The starting design is an antibody Fv modelled against a DUF5615 domain-containing protein from Ferrimicrobium. The effects described here, like the structures behind them, are computed predictions that no experiment has verified.

Target sequence: MQFVVDAQLPPALARWITCQGYDALHLIDLGMLGAKDQEIWALGRHEGSIIVSKDSDFAALSLSDNQGPPVLWLRLANCRTPELIRILTPLWPLAIDRLTDGEKLVELRG

Starting design: VH: EVQLQQSGPELVKPGASVKISCKASGYEDDFYSFNWVKQSHGKNLEWIGLIRPLNDFIRYNQKFKGKATLTVDKSSRTAYMELLSLTSEDSAVYYCARGRMLRSYMDVWGAGTTVTVSS VL: DIQMTQTTSSLSASLGDRVTISCRASQDIFNRAHWYQQKPDGTVNLLIFYSSRLESGVPSRFSGSGSGTDYSLTISNLEQEDIATYFCQQHLGQISTFGGGTKLEIK

Backbone model:
């Protein structure tokens, strides 16, 4: 199970996901900060990666393309990285369970 | 089957430069990285850096910045490494190795290119 | 940079033996330890990835274990073809580093 973290989220989130035992890269690590959503979608589909985003456009893509990559949609208010991680920590095991069960869109709310 | 074919041995003089190549075959997409690894005296492996054909993204080990220059020709699926201002310390075997963009290991290795720097 | 240390540089064993090669990371690498075999002719193959996962086509006598900072490669039932140098590697974050290697010889 591997993750691609969208540009609107902090690079430190990818580092935190790595600490949870999963491969994770931020778009800055890939040289893709300027990438269009369809380019990110193609990467996720081809590599079998989960797209982590605050962007509702990926959620919409997931609903319209059932052959696309899974999406972990963080519906959280803008906050600094430590607050983001503190909110995610208790939710992470449940998100992993749902993704492992094959859910294509997993929505997390703060 | 994915294979990496590296260019042949190089004998070069101090102060010169050399450019060695690594051609990938069996690849169907661009979602991988070419990694370069130096092996000195048949022992120590040092990672030099990687280049991704998808977008020409390059990452160097800081130790090799200014020594190595990585490029790739996406159409021929060939990665290149140029070594500059050669000294005897640059005499080594240089490997290229493939990794998927989101994976932290190298699953396919080339046979290595021996570079010998002698006066 | 994360240092990978293989304190045993050379190891001698008999055919059929069980051999364990150790690698220590300078910090937690979250099971991102990978093992490579380099044959005497220079051929390098991936054996184990993510600490314990066996690469396709690698004989089941190879196994990996460990977590945190301490990792090991085990070869059960040593065979002549296992004469090689074994390297551990990590690529946590952005920089890959290798251990110094352990050369395995058969008596």
């Amino acid at each position: 199970m591997q993750f691609v973290v969208d540009a609107q989220l902090p690079p430190a989130l990818a580092r935190w996901i790595t600490c949870q035992g999963y491969d994770a890269l931020h778009l800055i690590d890939l040289g893709m900060l300027g990438a269009k959503d369809q380019e990110i979608w193609a990467l996720g589909r081809h590599e079998g990666s989960i797209i982590v985003s605050k962007d509702s456009d990926f959620a919409a893509l997931s609903l319209s393309d059932n052959q696309g990559p899974p999406v972990l949609w963080l519906r959280l208010a803008n906050c600094r990285t430590p607050e983001l991680i503190r909110i995610l920590t208790p939710l992470w095991p449940l998100a992993i369970d749902r993704l492992t069960d094959g859910e294509k869109l997993v929505e997390l709310r703060g | 089957e994915v294979q990496l074919q590296q260019s042949g041995p190089e004998l070069v003089k101090p102060g010169a430069s050399v450019k060695i190549s690594c051609k990938a075959s069996g690849y169907e997409d661009d979602f991988y990285s070419f990694n370069w690894v130096k092996q000195s005296h048949g022992k120590n492996l040092e990672w030099i850096g990687l280049i991704r054909p998808l977008n020409d993204f390059i990452r160097y080990n800081q130790k090799f910045k200014g020594k190595a220059t990585l490029t790739v020709d996406k159409s021929s699926r060939t990665a290149y490494m140029e070594l500059l201002s050669l000294t005897s310390e640059d005499s080594a075997v240089y490997y290229c190795a493939r990794g998927r963009m989101l994976r932290s290991y190298m699953d396919v290795w080339g046979a290595g290119t021996t570079v010998t720097v002698s006066s | 940079d994360i240092q990978m240390t293989q304190t045993t540089s050379s190891l001698s064993a008999s055919l059929g033996d069980r051999v364990t090669i150790s690698c220590r990371a300078s910090q937690d690498i979250f099971n991102r330890a990978h093992w490579y075999q380099q044959k005497p002719d220079g051929t390098v193959n991936l054996l184990i990835f993510y600490s314990s996962r066996l690469e396709s086509g690698v004989p089941s006598r190879f196994s990996g274990s460990g977590s945190g900072t301490d990792y090991s490669l085990t070869i059960s039932n040593l065979e002549q073809e296992d004469i090689a140098t074994y390297f551990c590697q990590q690529h946590l974050g952005q920089i890959s580093t290798f251990g110094g290697g352990t050369k395995l010889e058969i008596k």

Numbering is sequential along each chain. Binder residues are marked VH or VL, and unmarked residues belong to the target. CDR-H1 rests on the helix carrying Ala42, Leu43, His46 and Glu47, while CDR-H2 covers Asp29 through Met32. CDR-H3 reaches Leu30, Glu47 and the strand residues Gln2, Val4 and Leu25. VL meets Thr18, Cys19, Tyr22, Asp23 and Asp29. This design is the first lead, and each mutant is built on the current lead and compared with it.

Is VH Phe31Ile + VL Arg32Ile predicted to be deleterious to binding? VH Phe31 packs against Ala42, Leu43, His46 and Glu47. VL Arg32 contacts Thr18, hydrogen-bonds to the Tyr22 backbone and forms a salt bridge with Asp23. Yes, severely, and the mutant finds no reliable pose. Isoleucine offers neither a broad ring nor a hydrogen-bond donor, so either substitution could be responsible.

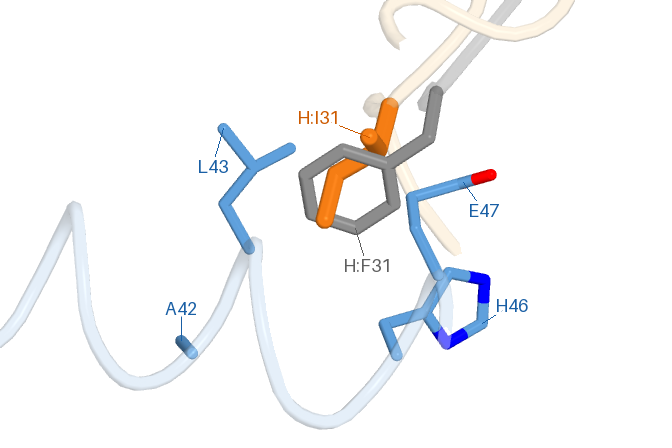
VH Phe31Ile beside Ala42, Leu43, His46 and Glu47, with the old side chain gray, the new one orange and target residues blue. These views use one predicted model apiece and draw its polar contacts as dashes; only those that persist from model to model count as bonds in the text.

If you order VH Arg52Ile, should you expect better or worse binding? The arginine, in CDR-H2, lies against Leu30 and hydrogen-bonds to the Asp29 backbone. Better; predicted binding improves, and this becomes the current lead. Isoleucine keeps the Leu30 contact, and VH Arg59 now bonds to the Asp29 backbone. A compact nonpolar side chain probably suits the leucine surface better than a long, charged one.

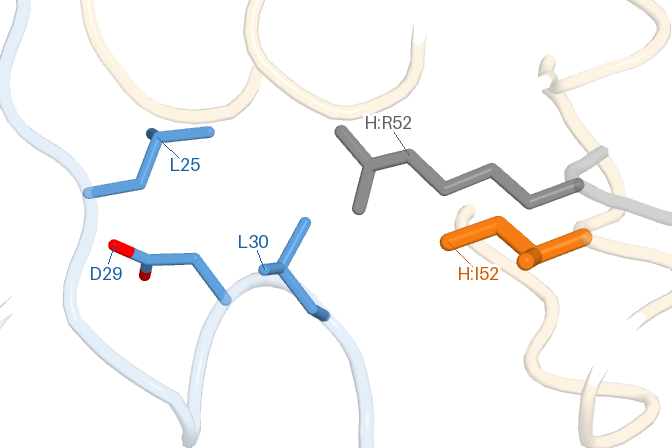
VH Arg52Ile near Leu25, Asp29 and Leu30.

Is VH Asn55Tyr + VH Arg59Tyr + VH Leu102Ala + VL Arg32Glu a predicted upgrade? VH Asn55 bonds to the backbone of Leu30 and Gly31, and VH Arg59 to that of Asp29. VH Leu102 sits among Val4, Leu25, Leu30, Leu43 and Glu47, while VL Arg32 pairs with Asp23. No, it is a large downgrade, with no dependable pose. Lost hydrogen bonds, an underfilled hydrophobic patch and an acid facing Asp23 are all plausible, inseparable causes.

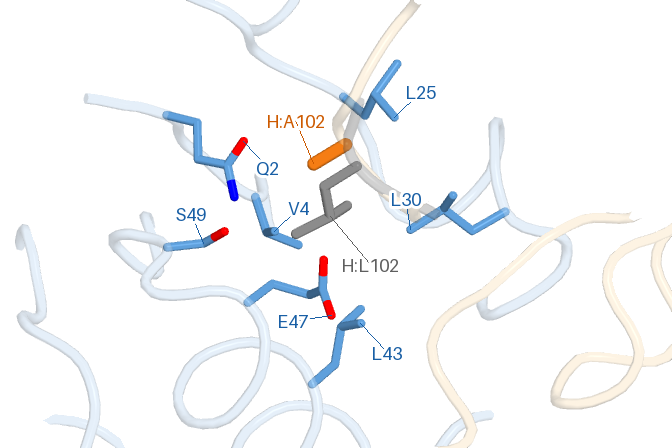
VH Leu102Ala, overlaid on the current lead's pose, among Gln2, Val4, Leu25, Leu30, Leu43, Glu47 and Ser49.

Is VH Asn55Pro + VL Phe30Tyr expected to harm binding? The asparagine holds the Leu30 and Gly31 backbone, and the phenylalanine rests on Cys19. Yes, badly; the model cannot settle on a pose. Proline cannot donate hydrogen bonds and may distort CDR-H2, which makes it the likelier cause, though neither substitution is tested alone.

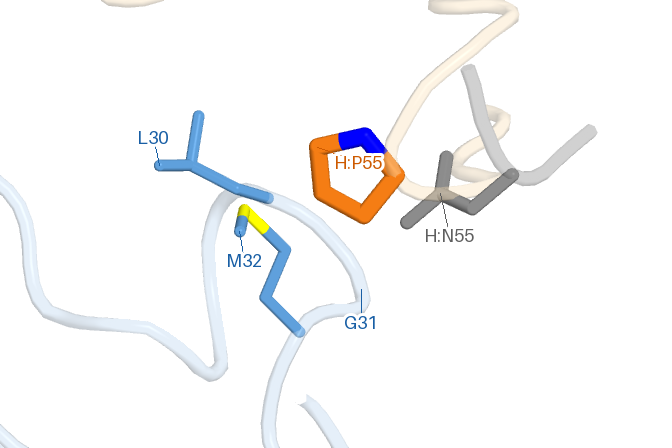
VH Asn55Pro, overlaid on the current lead's pose, beside Leu30, Gly31 and Met32.

Would VH Phe31Tyr + VL Gly93Ser be predicted to bind better or worse? VH Phe31 lies along the helix from Ala42 to Glu47, and VL Gly93, in CDR-L3, has no consistent contact. Better, and both substitutions enter the current lead. Tyrosine packs against Leu43, His46 and Glu47, while serine grazes Arg15 and Leu25. VL Phe30 gains Thr18 and VL Gln94 gains Leu25, although VH Arg59 loses its bond to Asp29. A hydroxyl-bearing ring may suit this partly polar helix face, or serine may steady CDR-L3.

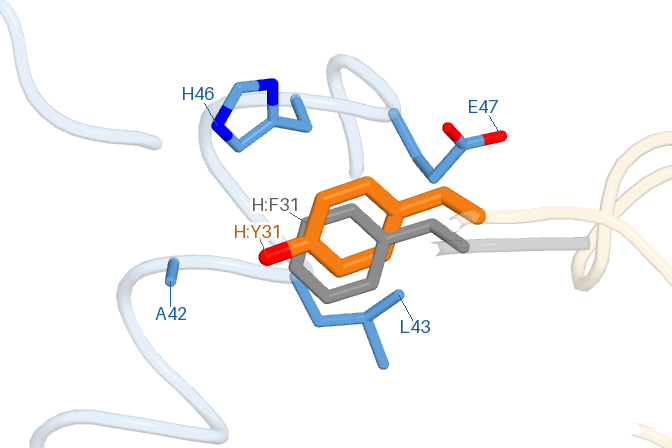
VH Phe31Tyr against Ala42, Leu43, His46 and Glu47.

Is VL Arg32His an upgrade in predicted binding? This CDR-L1 arginine now bonds to the Gly21 backbone, rests on Tyr22 and keeps its salt bridge with Asp23. No, it is a sideways move and is not kept. Histidine only brushes Thr18, Tyr22 and Asp23. New hydrogen bonds from VH Arg59 to Asp29 and from the VH Leu102 backbone to Gln2 may compensate. The salt bridge appears dispensable.

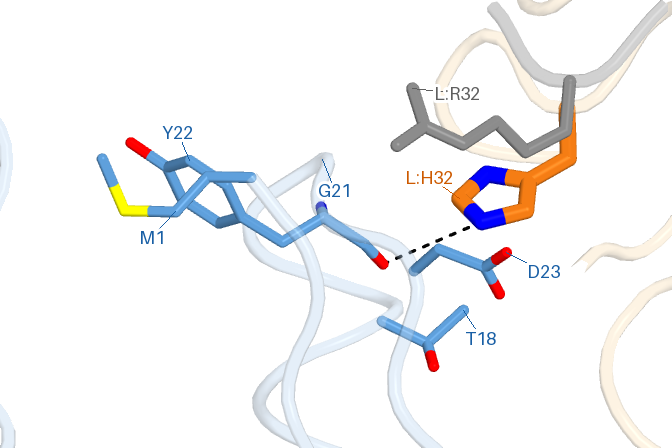
VL Arg32His near Met1, Thr18, Gly21, Tyr22 and Asp23.

Is VL Tyr50Arg predicted to be deleterious? The tyrosine, in CDR-L2, leans on Asp23 and hydrogen-bonds to it. No, it is neutral, and the tyrosine stays. Arginine forms a salt bridge with Asp23 instead. Charge pairing may add little here because both partners must shed water to meet.

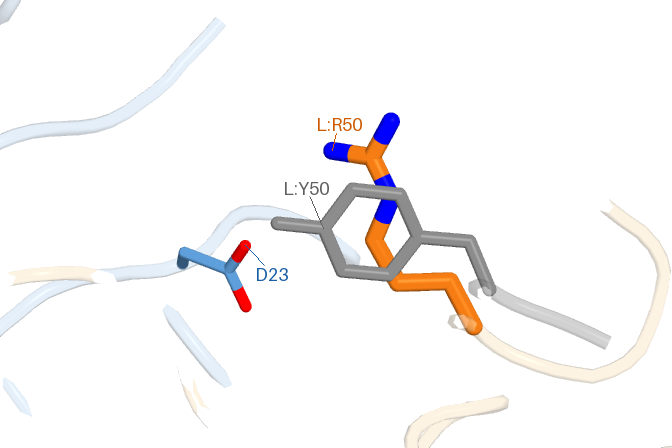
VL Tyr50Arg beside Asp23.

Should an order of VH Met101Leu + VL Leu92Phe be expected to bring better or worse binding? VH Met101, in CDR-H3, packs against Leu43, and VL Leu92 just reaches Thr18. Worse; predicted binding drops, and the pair is set aside. The phenylalanine covers Thr18 and Cys19, but the new leucine only skims Leu25, Leu30, Leu43 and Glu47. Neighboring VH Leu102 gains Leu25 yet loses Leu30 and Leu43. Flexible methionine may fit this patch better than branched leucine, though its role is not isolated.

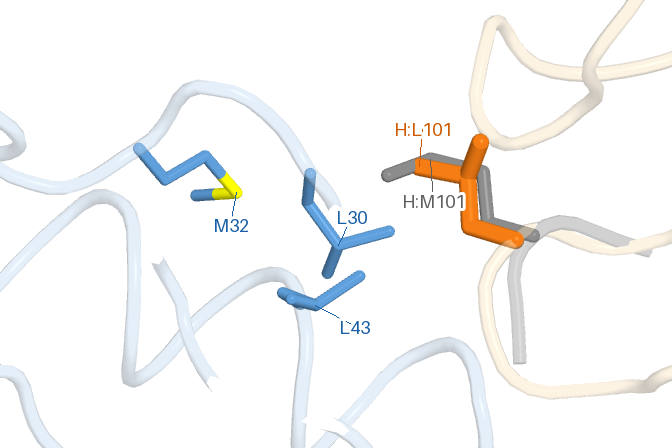
VH Met101Leu near Leu30, Met32 and Leu43.

Does the model rate VH Ser104Thr + VL Tyr50Phe an upgrade? The serine makes glancing contact with Asp23, and the tyrosine hydrogen-bonds to it. No, it is a steep downgrade. Threonine has no stable contact, and phenylalanine packs against Asp23 without the hydrogen bond. A nonpolar ring may be a poor neighbor for a carboxylate, or the extra methyl may disturb CDR-H3. These small contact changes do not fully explain so large a fall.

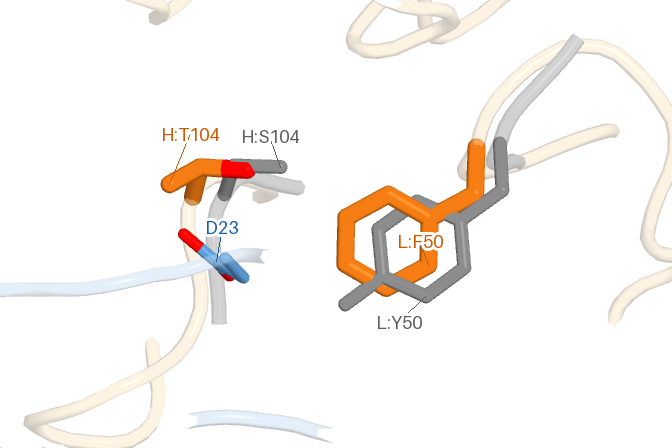
VL Tyr50Phe and VH Ser104Thr around Asp23.

Is VL Phe30Asn + VL Tyr50Asp expected to be deleterious? The phenylalanine covers Thr18 and Cys19, and the tyrosine bonds to Asp23. No, it is neutral, and the current lead stands. Asparagine keeps both contacts and adds a hydrogen bond to the Thr18 backbone, while aspartate puts a like charge near Asp23. A gain may cancel a loss, or both sites may be tolerant. Either way, the tyrosine's hydrogen bond does not look essential.

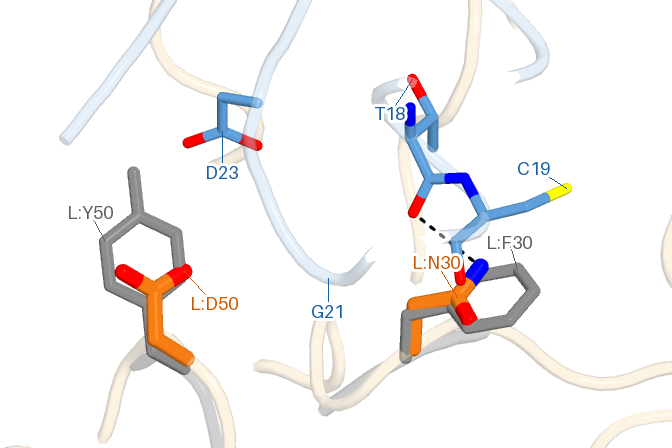
VL Phe30Asn and VL Tyr50Asp near Thr18, Cys19, Gly21 and Asp23.

If you order VH Phe57His, is it likely to bind better or worse? This CDR-H2 ring lies across Asp29, Leu30 and Gly31. Worse; predicted binding drops, so phenylalanine stays. Histidine still packs against Leu30 and Gly31 and adds a hydrogen bond to the Asp29 backbone. However, VL Gln94 loses its own bond to that backbone, and VL Phe30 loses Thr18. In this setting, the new bond may simply displace an existing one while providing less nonpolar surface.

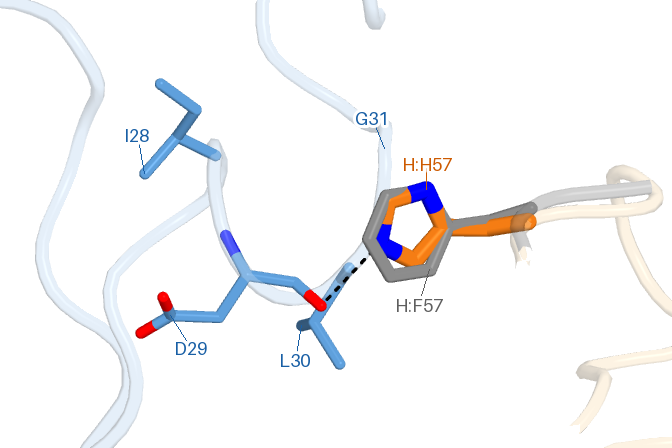
VH Phe57His beside Ile28, Asp29, Leu30 and Gly31.

Is VH Leu54Phe a predicted upgrade? The CDR-H2 leucine has no lasting target contact in the current lead. No, it is a downgrade. Phenylalanine does reach Met32, so the contacts do not explain the result, and an added contact need not be a gain.

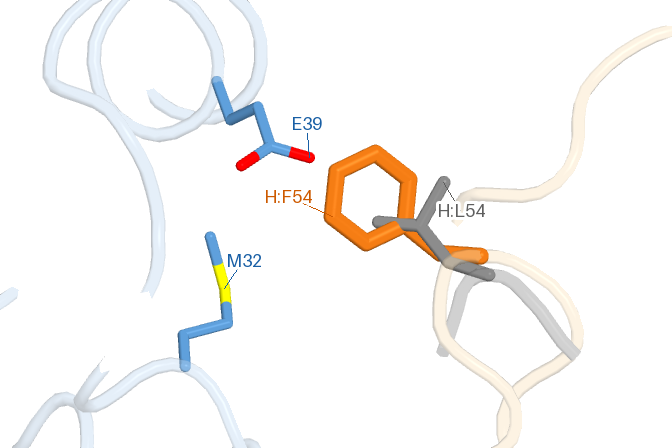
VH Leu54Phe near Met32 and Glu39.

Is VH Ile52Leu + VL Arg32Asn + VL Tyr50Gln + VL Leu92Trp predicted to hurt binding? VH Ile52 sits on Leu30, VL Arg32 and VL Tyr50 both engage Asp23, and VL Leu92 grazes Thr18. Yes, greatly, and no convincing pose emerges. Shortening both partners of Asp23 while adding a bulky tryptophan may disrupt the VL contact surface, but no single substitution can be blamed.

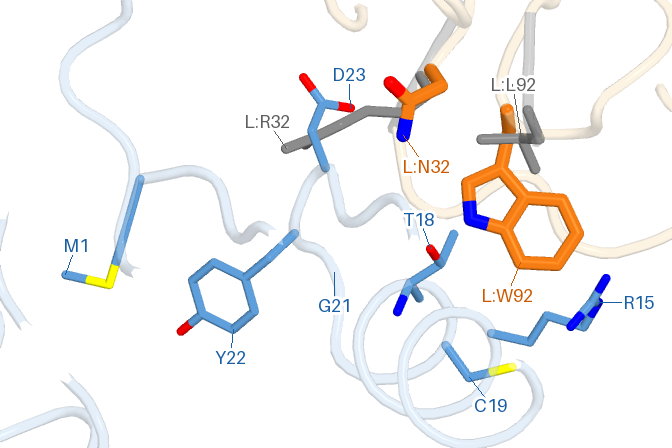
VL Arg32Asn and VL Leu92Trp, overlaid on the current lead's pose, near Met1, Arg15, Thr18, Cys19, Gly21, Tyr22 and Asp23.

Would VH Tyr31Arg be expected to bind better or worse? The tyrosine packs against Leu43, His46 and Glu47. Far worse; predicted binding falls sharply, and the pose becomes uncertain. Although Glu47 offers an opposite charge, this helix face probably needs a flat aromatic ring. That fits the tolerance of phenylalanine and tyrosine, and the poor result of the mutant containing isoleucine.

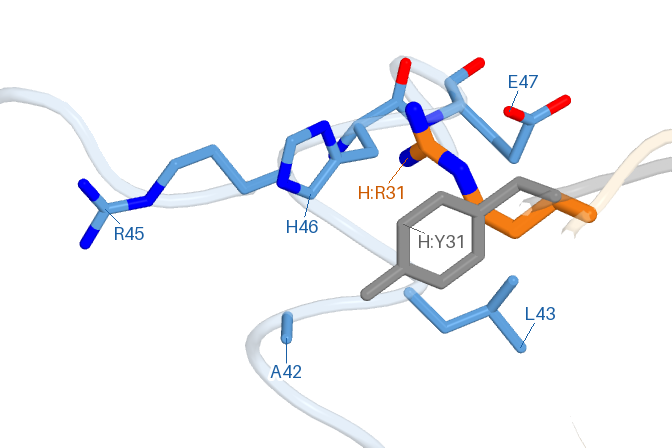
VH Tyr31Arg, overlaid on the current lead's pose, beside Ala42, Leu43, Arg45, His46 and Glu47.

Is VL Arg32His + VL Glu55His + VL His91Tyr + VL Gln94Leu a predicted upgrade? VL Arg32 engages Gly21, Tyr22 and Asp23, and VL Gln94 touches Leu25 and bonds to the Asp29 backbone. The other two make no regular target contact. Yes, it is an upgrade, and all four join the current lead. VL His32 packs against Thr18, Gly21 and Tyr22 and hydrogen-bonds to Asp23 and the Tyr22 backbone. VL Leu94 rests on Asp29, VH Arg59 regains its bond there, and VH Met101 adds Leu30. Since VL Arg32His alone is neutral, its companions probably matter. VL Tyr91, though still off the target, might help position the loops.

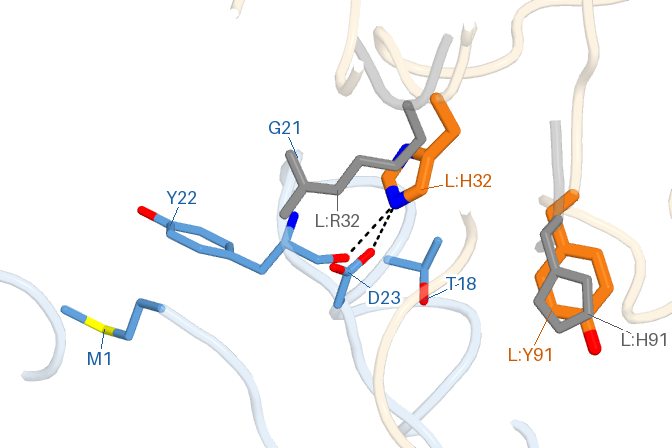
VL Arg32His and VL His91Tyr, with Met1, Thr18, Gly21, Tyr22 and Asp23.

Is VH Phe57His + VL Ser51Ala deleterious in the model? The phenylalanine still spans Asp29, Leu30 and Gly31, while the CDR-L2 serine stays off the target. No, it is neutral, and neither is adopted. Histidine again bonds to the Asp29 backbone, and alanine makes no steady contact. The earlier penalty may be absent because VL Leu94 has no side-chain hydrogen bond to lose, though the alanine could also contribute.

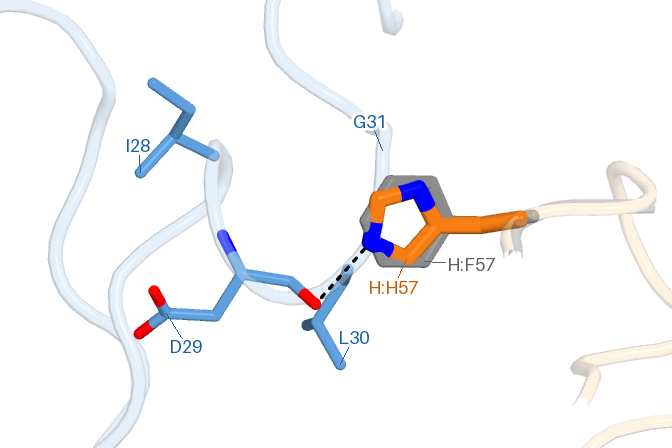
VH Phe57His with Ile28, Asp29, Leu30 and Gly31.

If you order VH Phe57His + VL Leu92Phe, should you expect better or worse binding? VH Phe57 covers Asp29 through Gly31, and VL Leu92 now packs against Thr18. Neither; predicted binding is about the same, and the current lead is unchanged. Histidine repeats its Asp29 bond. VL Phe92 covers Thr18 and Cys19 and bonds to Arg15 through its backbone, while VL His32 loses Gly21. These gains and losses may balance.

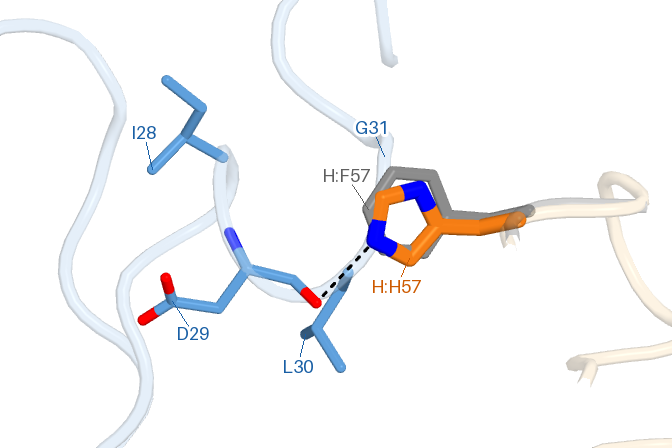
VH Phe57His next to Ile28, Asp29, Leu30 and Gly31.

The best design overall carries VH Phe31Tyr + VH Arg52Ile and VL Arg32His + VL Glu55His + VL His91Tyr + VL Gly93Ser + VL Gln94Leu. It is predicted to bind far better than the starting design, with a confidently modelled interface.

Final design: VH: EVQLQQSGPELVKPGASVKISCKASGYEDDYYSFNWVKQSHGKNLEWIGLIIPLNDFIRYNQKFKGKATLTVDKSSRTAYMELLSLTSEDSAVYYCARGRMLRSYMDVWGAGTTVTVSS VL: DIQMTQTTSSLSASLGDRVTISCRASQDIFNHAHWYQQKPDGTVNLLIFYSSRLHSGVPSRFSGSGSGTDYSLTISNLEQEDIATYFCQQYLSLISTFGGGTKLEIK

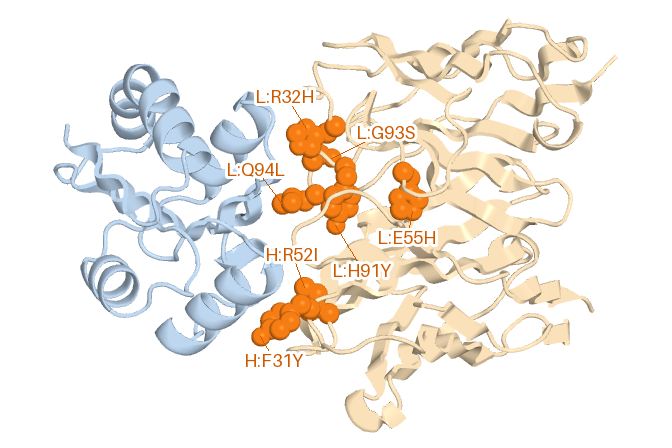
The whole final complex, with the target pale blue, the binder pale orange and side chains that differ from the start as orange spheres.

The predictions favor nonpolar packing around Leu30, supplied by VH Ile52, VH Phe57, VH Met101 and VH Leu102, and an aromatic ring at VH 31 against Leu43, His46 and Glu47. The evidence is most direct at VH 31 and VH 52, which are tested alone. Around this core, the favored design keeps donors at VH Asn55 and VH Arg59 for the Asp29 to Gly31 backbone, VH Arg100 for Glu47 and VH Arg103 for Gln2. Near Tyr22 and Asp23, the predictions favor histidine or arginine at VL 32, with histidine best in the company of the other VL substitutions. VL 50 tolerates several polar side chains.

The predictions argue against arginine at VH 31, phenylalanine at VH 54, and histidine at VH 57 while VL 94 is glutamine. More tentatively, because these appear only in combinations, they disfavor replacing VH Asn55, shrinking VH Leu102, putting isoleucine, glutamate or asparagine at VL 32, and removing the hydroxyl of VL Tyr50 with nothing polar in its place.